# Nanobody mutations at the interface with an HTH crp-type domain-containing protein

The target was an HTH crp-type domain-containing protein from a Gammaproteobacteria bacterium, and the sequence used may represent a single domain. The site was mostly helical, with some loop residues, and mixed charged, polar and hydrophobic side chains.

Target sequence: MLAASRKLTADVKSLALQDVYGRVANVLMDLAEERGDGTLFIPEKLTQQDIADRVGASREMVARILKDLTIGEYIRFEGRHIVINTRLPAKY

Starting nanobody (VHH) sequence: QVQLVESGGGLVQAGDSLRLSCAASGRTFSDYAMGWFRQALGKEREFVAVIDWDGEYTYYTDSVKGRFTISRDNAKNTVYLQMNSLKPEDTAVYYCARNKGFFFFFLRDPSRADYWGQGTQVTVSS

Folding the sequences together gives this model.
């Protein structure tokens, strides 16, 4: 009973993170413009809070998502601009 | 530059438990997600479980949910896999991996791991 209850809570947290990821990915892809070298450039200088406001999530959760995308080399920063190196995966 | 070393494998009977450990070298362990994969004889390596850098988020493949628990101790640079209610179908070489990210879609692709351990054999007899 207790172990099953904790398992369900962890599943809900993971699904919430995946849902926020999908919304963040959509916002970034919608704002990005192709530069002709195969990368996508986001002209808007987005803060973590700006993204959080748009997707309806906490800044902390957005920060986790951006850290993962950066470690995964899907994005990088050029100054205050996000550059998308590779088309962002859909959620899942 | 990073070494991952698994331990804790062995031969057990169905219904038994085992705890696998993976010791990681390096200073940045607490910056990365860690995962467990397994490979049964004649099959492709498959995702088992992942834990985010601070342990707050975990995810499991369906066949192990409720039976396996991934955890980590960042002070010891170690990730664990507690395997309960083991079944013969869990027989495989288990690999620890450092992942380039936590997200579910990243972890289903073994190419997203940047370091792998050498593996530890788990054999579950009926």
């Amino acid at each position: 009973m207790l172990a099953a209850s904790r398992k369900l809570t962890a599943d809900v947290k993971s699904l919430a993170l995946q849902d926020v990821y999908g919304r963040v990915a959509n916002v970034l892809m919608d704002l990005a413009e192709e530069r002709g070298d195969g990368t996508l450039f986001i002209p808007e200088k987005l803060t973590q809070q700006d993204i959080a406001d748009r997707v309806g999530a906490s800044r902390e959760m957005v920060a986790r998502i951006l850290k993962d995308l950066t470690i995964g080399e899907y994005i990088r920063f050029e100054g205050r601009h996000i550059v998308i190196n590779t088309r962002l995966p859909a959620k899942y | 530059q990073v070494q991952l070393v698994e331990s804790g494998g062995g031969l057990v009977q169905a219904g038994d438990s085992l705890r696998l450990s993976c010791a990681a070298s390096g200073r940045t362990f607490s910056d990365y997600a860690m995962g467990w994969f397994r490979q049964a004889l004649g099959k492709e390596r498959e995702f088992v479980a992942v834990i985010d850098w601070d342990g707050e988020y975990t995810y499991y493949t369906d066949s192990v949910k409720g039976r396996f628990t991934i955890s980590r101790d960042n002070a010891k640079n170690t990730v664990y896999l507690q395997m309960n209610s083991l079944k013969p179908e869990d027989t495989a070489v288990y690999y620890c991996a450092r992942n380039k990210g936590f997200f579910f879609f990243f972890l289903r692709d073994p190419s997203r791991a940047d370091y792998w351990g050498q593996g530890t054999q788990v054999t579950v007899s009926s």

All structures and binding effects described here were predicted computationally, not measured. Residues were numbered sequentially along each chain, without an antibody numbering scheme. Each trial was made from, and compared with, the best design up to that point, called the working design.

## CDR2 and the phenylalanine stretch of CDR3

Trial 1 combined Asp54Thr and Phe106Leu. Binder Asp54, in CDR2, had formed a salt bridge with target Arg64, and Phe106, in CDR3, had rested against target Tyr74. With these mutations, the predicted interaction was severely undermined. No reliable pose emerged, and although losing the charge pair was a plausible cause, the two effects could not be separated.

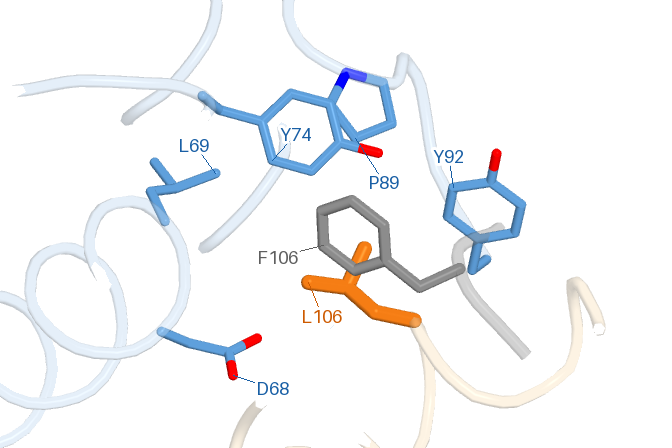
Phe106Leu is shown with the old side chain in gray, the new one in orange, and target residues including Tyr74, Pro89 and Tyr92 in blue. Dashes in these pictures mark polar contacts in a single prediction; the text goes by what most predictions agree on, which may be fewer bonds.

Trial 2 introduced Asp52Trp, replacing a carboxylate that paired with target Arg64 but lay near the similarly charged target Asp68. The mutation was predicted to hurt binding greatly. The complex could not be modelled with confidence; any relief of repulsion was probably outweighed by the added bulk and the missing salt bridge.

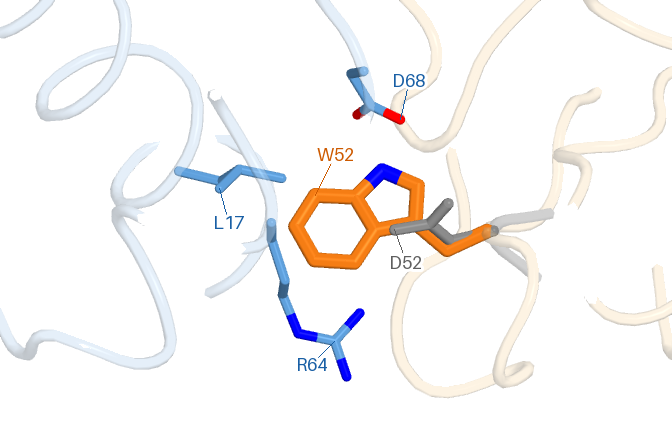
The Asp52Trp variant is laid onto the earlier design's pose, beside target Leu17, Arg64 and Asp68.

In trial 3, Phe104Gly removed a ring that lay against target Gln18 and Tyr92. It pushed predicted binding sharply downward, leaving no dependable pose. Glycine offers no side chain to bury and may also have loosened CDR3.

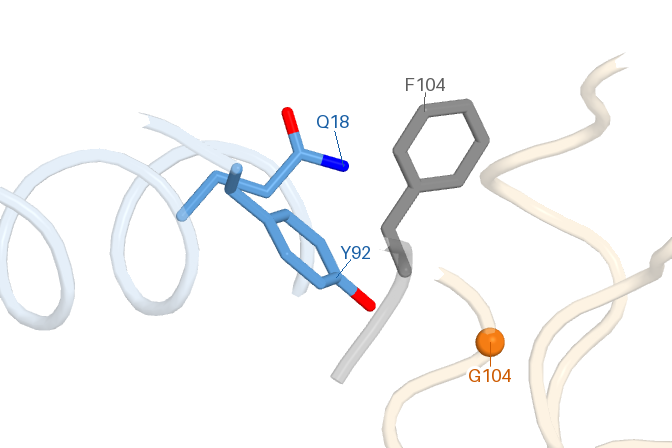
Phe104Gly is shown with target Gln18 and Tyr92.

Trial 4 paired Tyr57Pro with Gly101Ala. Binder Tyr57 had contacted target Lys13, Leu17 and Arg64, whereas Gly101 only grazed target Asp68. The variant was predicted to bind far less tightly than the working design and could not be placed reliably. Loss of the ring, or new backbone restrictions in either loop, could have been responsible.

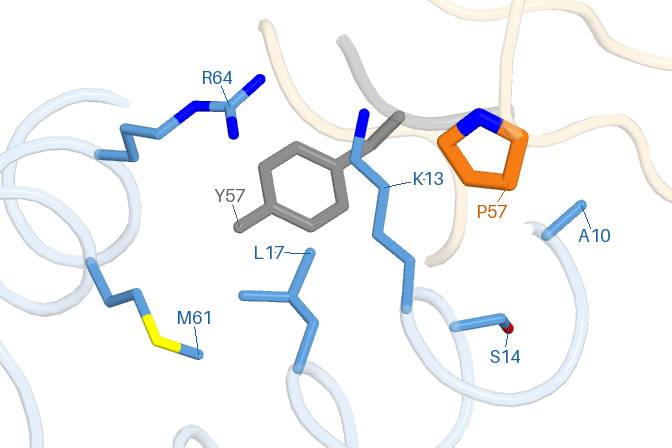
Tyr57Pro is shown with nearby target residues, including Lys13, Leu17 and Arg64.

## The flanks of CDR3 and the aromatic residues of CDR2

Trial 5 made Asn99Leu at the start of CDR3, where the asparagine had no persistent target contact. Owing to this mutation, the predicted interaction was reinforced, and the variant replaced the starting sequence as the working design. Leu99 made no persistent contact either, so the contacts did not explain the gain. An effect on loop shape was one possibility.

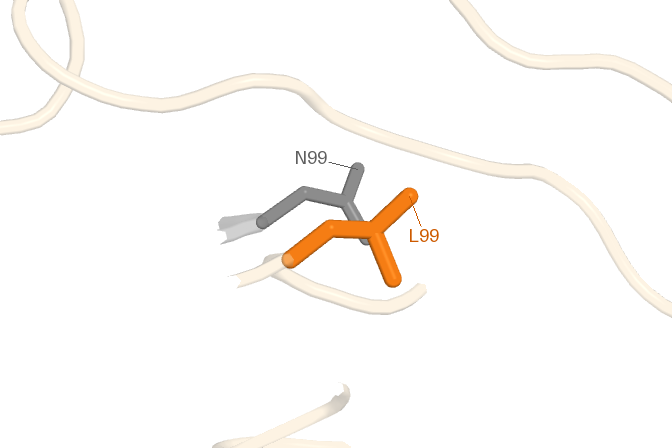
Asn99Leu is shown with no target residue close enough to be drawn.

Trial 6 tested Trp53Asn, at a CDR2 residue that leaned on target Arg64 and Lys67. It hurt predicted binding badly, and no trustworthy pose resulted. An indole can cover the long aliphatic portions of arginine and lysine, which a small amide probably could not do.

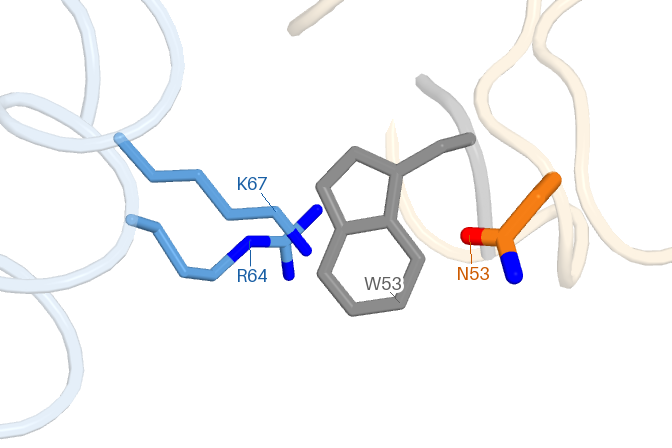
Trp53Asn is shown with target Arg64 and Lys67.

In trial 7, Leu107Lys replaced a side chain that touched target Tyr74 and Pro89. Predicted binding moved essentially nowhere, and the mutation was not kept. Lys107 found no stable partner, but binder Phe104 gained contact with target Tyr21 and Pro89, which may have compensated.

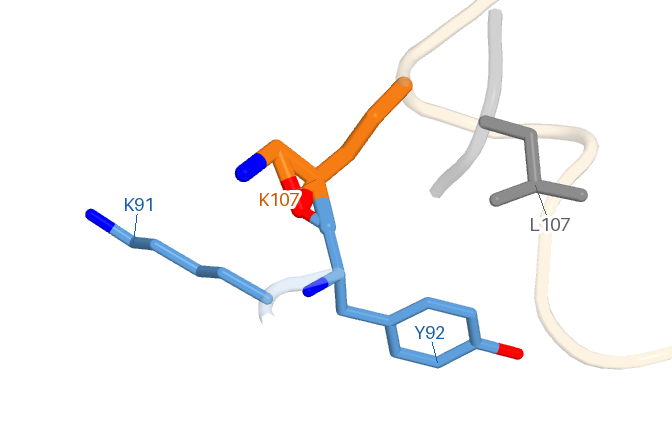
Leu107Lys is shown near target Lys91 and Tyr92, with the old binder laid onto the new pose.

Trial 8 combined Trp53Asn and Leu107Lys, replacing the indole on target Arg64 and Lys67 and the leucine on target Tyr74 and Pro89. This variant was predicted to bind less tightly than the working design. Asn53 only brushed target Lys67, and Lys107 had no lasting contact. Binder Phe103 gained a backbone hydrogen bond to target Asp68, which was no longer close to binder Asp52. Given the single mutants, the missing indole was the likelier cause, although it was unclear why the penalty was milder than for Trp53Asn alone.

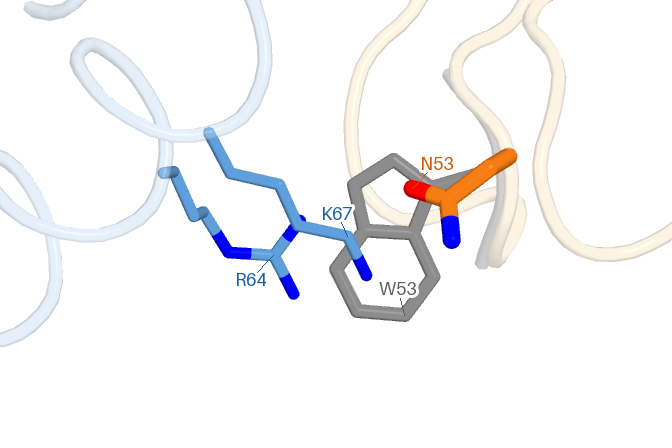
Trp53Asn in the double mutant is shown with target Arg64 and Lys67.

Trial 9 introduced Tyr57Leu, where the ring had spanned target Lys13, Leu17 and Arg64. As a result of the mutation, the computed interaction was undermined. Leu57 retained only Leu17, and binder Glu56 lost its salt bridge, packing and backbone hydrogen bond with target Lys13, although binder Phe103 gained a backbone hydrogen bond to target Asp68. The tyrosine thus appeared to help position its neighbor as well as cover the target.

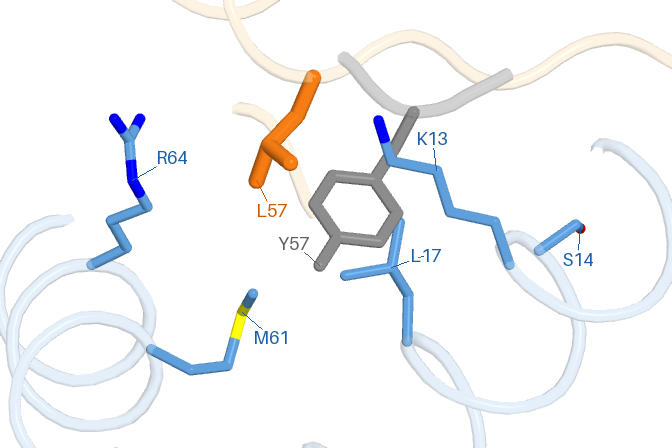
Tyr57Leu is shown with target Lys13, Ser14, Leu17, Met61 and Arg64.

## Hydrophobic and charged contacts across the CDRs

Trial 10 combined Phe103Val and Phe106His. Binder Phe103 had touched target Leu17, Gln18, Tyr21, Ile65 and Asp68, while Phe106 had no consistent contact in this working design. The pair did not appreciably change predicted binding and was not retained. Val103 kept Leu17, Tyr21 and Asp68, adding a backbone hydrogen bond to the last. His106 hydrogen-bonded to target Gln18 and lay against it and Tyr92, so gains may have balanced losses.

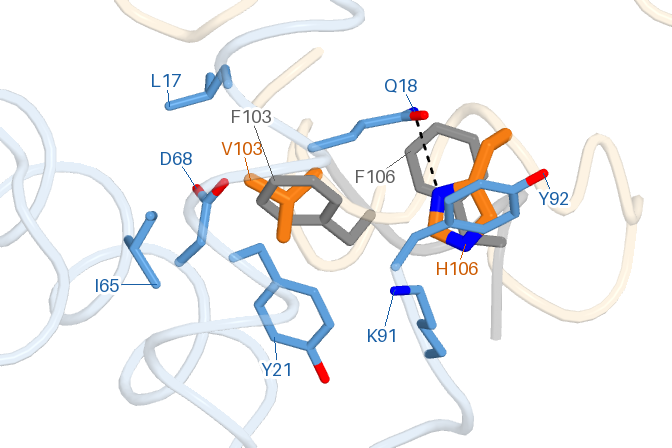
Phe103Val and Phe106His are shown with target residues including Leu17, Gln18, Tyr21, Asp68 and Tyr92.

Trial 11 made Asp54Gln and Tyr57Phe, altering the salt bridge to target Arg64 and the ring on target Lys13, Leu17 and Arg64. Together they drove predicted binding steeply downward, with no credible pose. The lost charge, the lost hydroxyl or both may have been responsible.

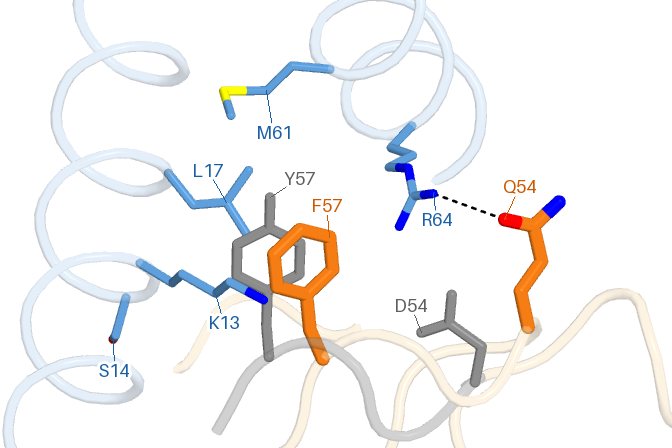
Tyr57Phe and Asp54Gln are shown with target Lys13, Ser14, Leu17, Met61 and Arg64.

In trial 12, Arg112Lys replaced a CDR3 residue that hydrogen-bonded to target Tyr74 and the backbone of target Gly72. The variant was predicted to bind about as tightly as the working design, which stayed unchanged. Lys112 kept the bond to Gly72 and rested against both residues, apparently an adequate substitute of the same charge.

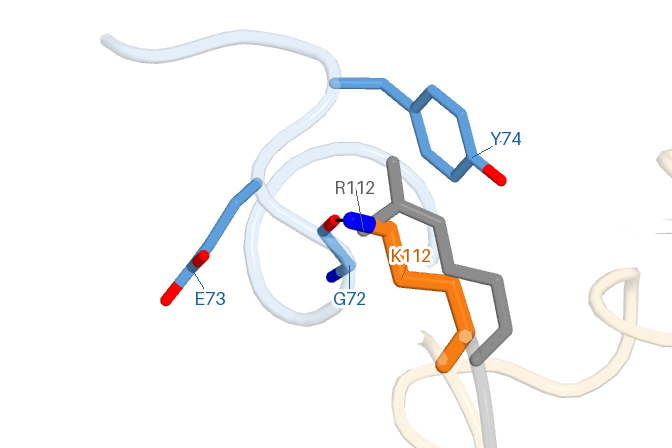
Arg112Lys is shown with target Gly72, Glu73 and Tyr74.

Trial 13 used Phe106Trp to enlarge a ring that lacked a regular target partner. The predicted interaction was largely undisturbed, and the mutation was not carried forward. Trp106 reached target Gln18 and Tyr21, illustrating that added contact need not improve a design.

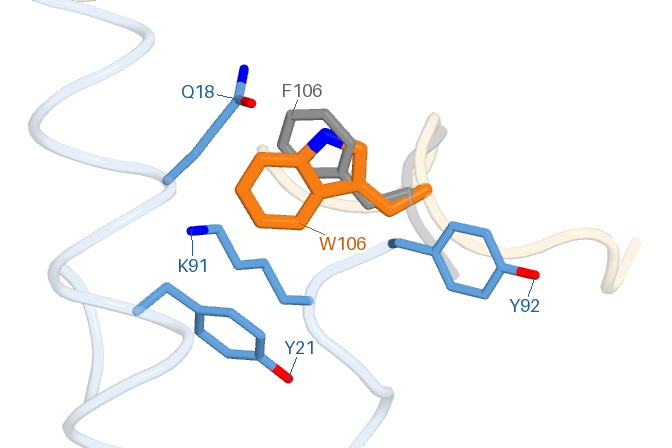
Phe106Trp is shown with target Gln18, Tyr21, Lys91 and Tyr92.

Trial 14 paired Tyr32Val with Tyr57Arg. Binder Tyr32, in CDR1, had covered target Ile71, and Tyr57 had met target Lys13, Leu17 and Arg64. The pair was predicted to hurt binding severely, and the pose was unresolved. Arginine may have been repelled by the basic target residues, and valine may have been too short to reach Ile71, but neither mutation was tested alone.

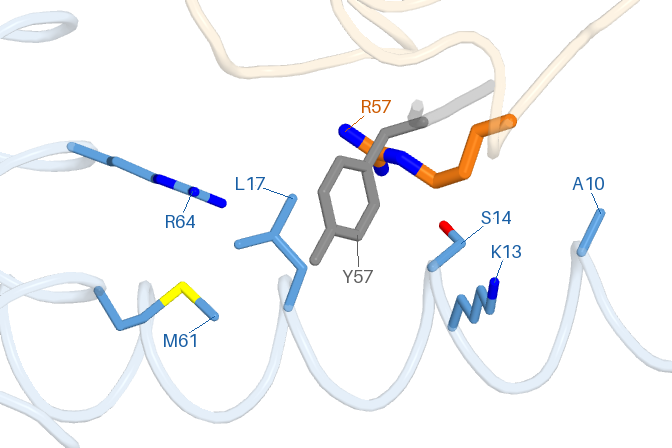
Tyr57Arg is shown with target residues including Lys13, Leu17 and Arg64.

Trial 15 combined Phe103Met and Arg112Lys. Binder Phe103 had contacted target Leu17, Gln18, Tyr21, Ile65 and Asp68, and Arg112 had hydrogen-bonded to target Gly72 and Tyr74. The mutations pushed predicted binding strongly upward, and both entered the working design.

Neither new side chain held a steady target contact. Instead, binder Lys100 gained packing and a salt bridge with target Glu73, while binder Phe102 gained contact with target Gln18 and lost its backbone hydrogen bond to target Asp68. Because Arg112Lys alone had been neutral, the gain appeared to require Met103, possibly in concert with Lys112. The flexible methionine may have let CDR3 settle differently.

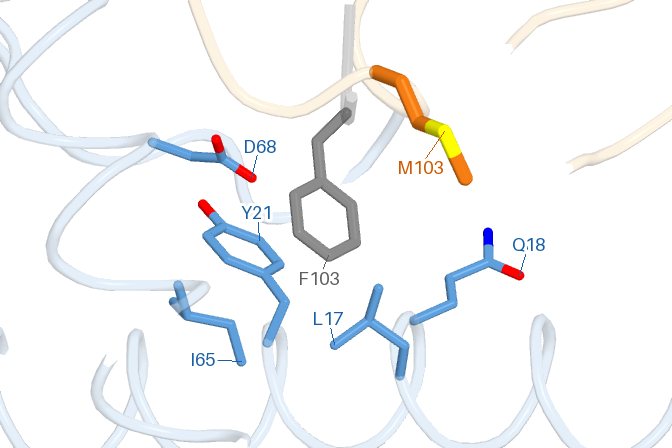
Phe103Met is shown with target Leu17, Gln18, Tyr21, Ile65 and Asp68.

## CDR2 and Phe102 against the target helices

Trial 16 introduced Tyr57Ser, where the ring now lay against target Lys13, Ser14, Leu17 and Arg64. The variant was predicted to bind much less tightly than the working design and gave no reliable pose. A hydroxyl without the ring was apparently insufficient.

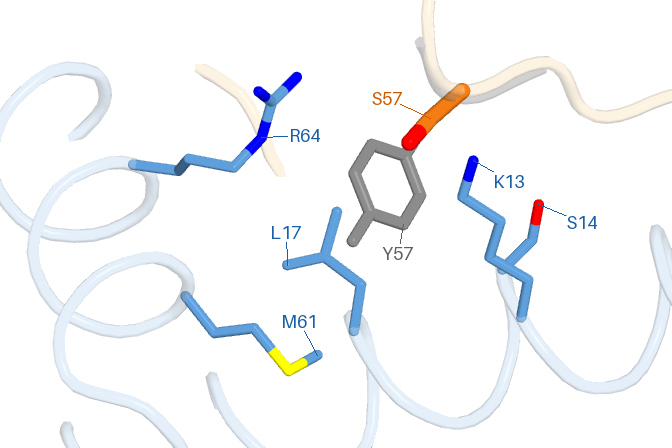
The Tyr57Ser variant is laid onto the earlier design's pose, near target Lys13, Ser14, Leu17, Met61 and Arg64.

In trial 17, Trp53Ala removed the indole from target Arg64 and Lys67. With this truncation, the predicted interaction was greatly undermined. Ala53 had no lasting contact, and the pose shifted, costing the packing of binder Tyr32 on target Ile71 and binder Glu56 on target Lys13. Target Asp68 gained backbone hydrogen bonds from binder Phe102 and Met103 and was no longer near binder Asp52, while Met103 reached target Tyr21. These changes did not compensate, suggesting that the indole helped anchor the pose.

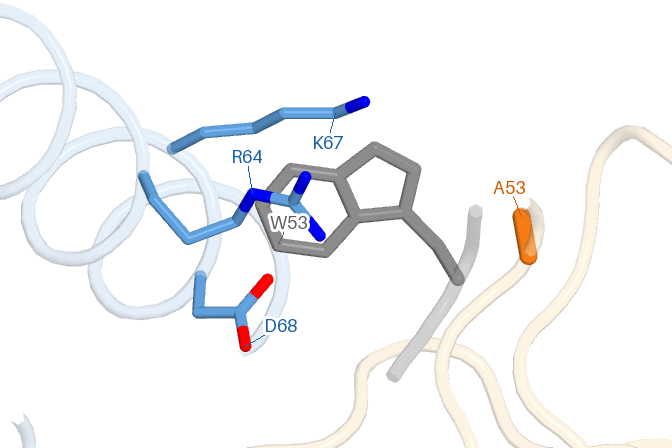
Trp53Ala is shown with target Arg64, Lys67 and Asp68.

Trial 18 tested Thr58Ser, at a residue whose backbone hydrogen-bonded to target Ser14. The mutation hurt predicted binding. That bond survived, but binder Arg108 lost its hydrogen bond to the backbone of target Tyr92. Local contacts offered no explanation, though the branched threonine may have steadied the backbone.

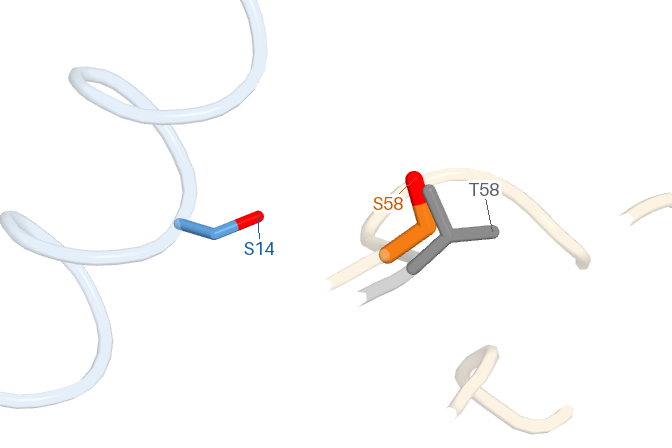
Thr58Ser is shown with target Ser14.

Trial 19 combined Tyr57Phe and Phe102Ile. Binder Tyr57 had touched target Lys13, Ser14, Leu17 and Arg64, and Phe102 had touched target Leu17, Gln18, Tyr21 and Asp68. The pair sent predicted binding sharply downward. Phe57 exchanged Ser14 for target Met61, and Ile102 retained only Asp68. Packing was also lost between binder Lys100 and target Glu73, and between binder Phe104 and target Ser14. Reduced coverage at position 102 was a plausible cause, but a role for the tyrosine hydroxyl could not be excluded.

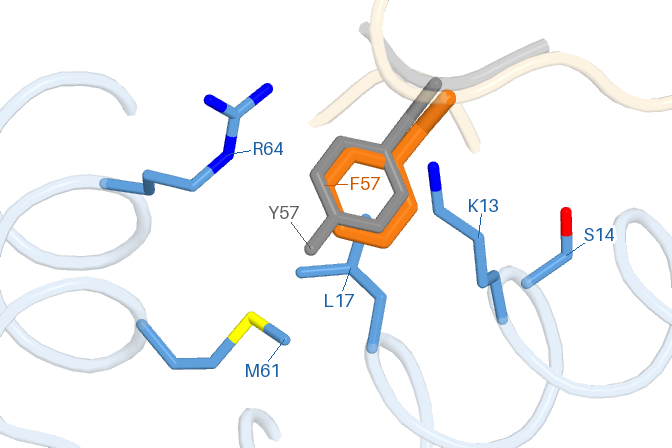
Tyr57Phe is shown with target Lys13, Ser14, Leu17, Met61 and Arg64.

## The whole interface

The best design came from trial 15 and carried Asn99Leu, Phe103Met and Arg112Lys. It was predicted to bind far better than the starting nanobody, with a confidently modelled interface.

Final sequence: QVQLVESGGGLVQAGDSLRLSCAASGRTFSDYAMGWFRQALGKEREFVAVIDWDGEYTYYTDSVKGRFTISRDNAKNTVYLQMNSLKPEDTAVYYCARLKGFMFFFLRDPSKADYWGQGTQVTVSS

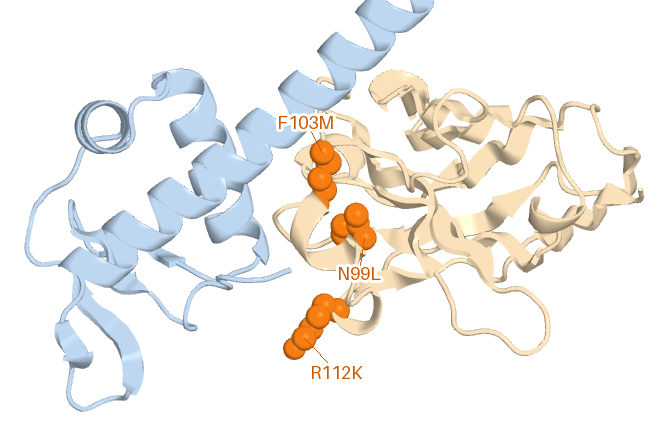
The final complex is shown with the target in pale blue, the binder in pale orange, and the side chains that differ from the start as orange spheres.

The predictions favored an acidic, aromatic CDR2 against the target's basic helical surface. Binder Asp52 and Asp54 paired with target Arg64, and binder Glu56 with target Lys13. Tryptophan was favored at position 53, tyrosine at 57 and threonine at 58. In CDR3, the rings of Phe102, Phe104 and the untested Phe105 covered the target patch around Leu17, Gln18, Tyr21 and Tyr92. Binder Lys100 paired with target Glu73, and Tyr32 of CDR1 covered target Ile71.

Room for change lay at binder positions 99, 103, 106, 107 and 112. Leucine at 99 and methionine at 103, alongside lysine at 112, were favored despite making no persistent target contact. The predictions argued against removing the acids facing target Arg64, shrinking binder Trp53 or Phe104, or replacing binder Tyr57, since every variant that did so fared worse.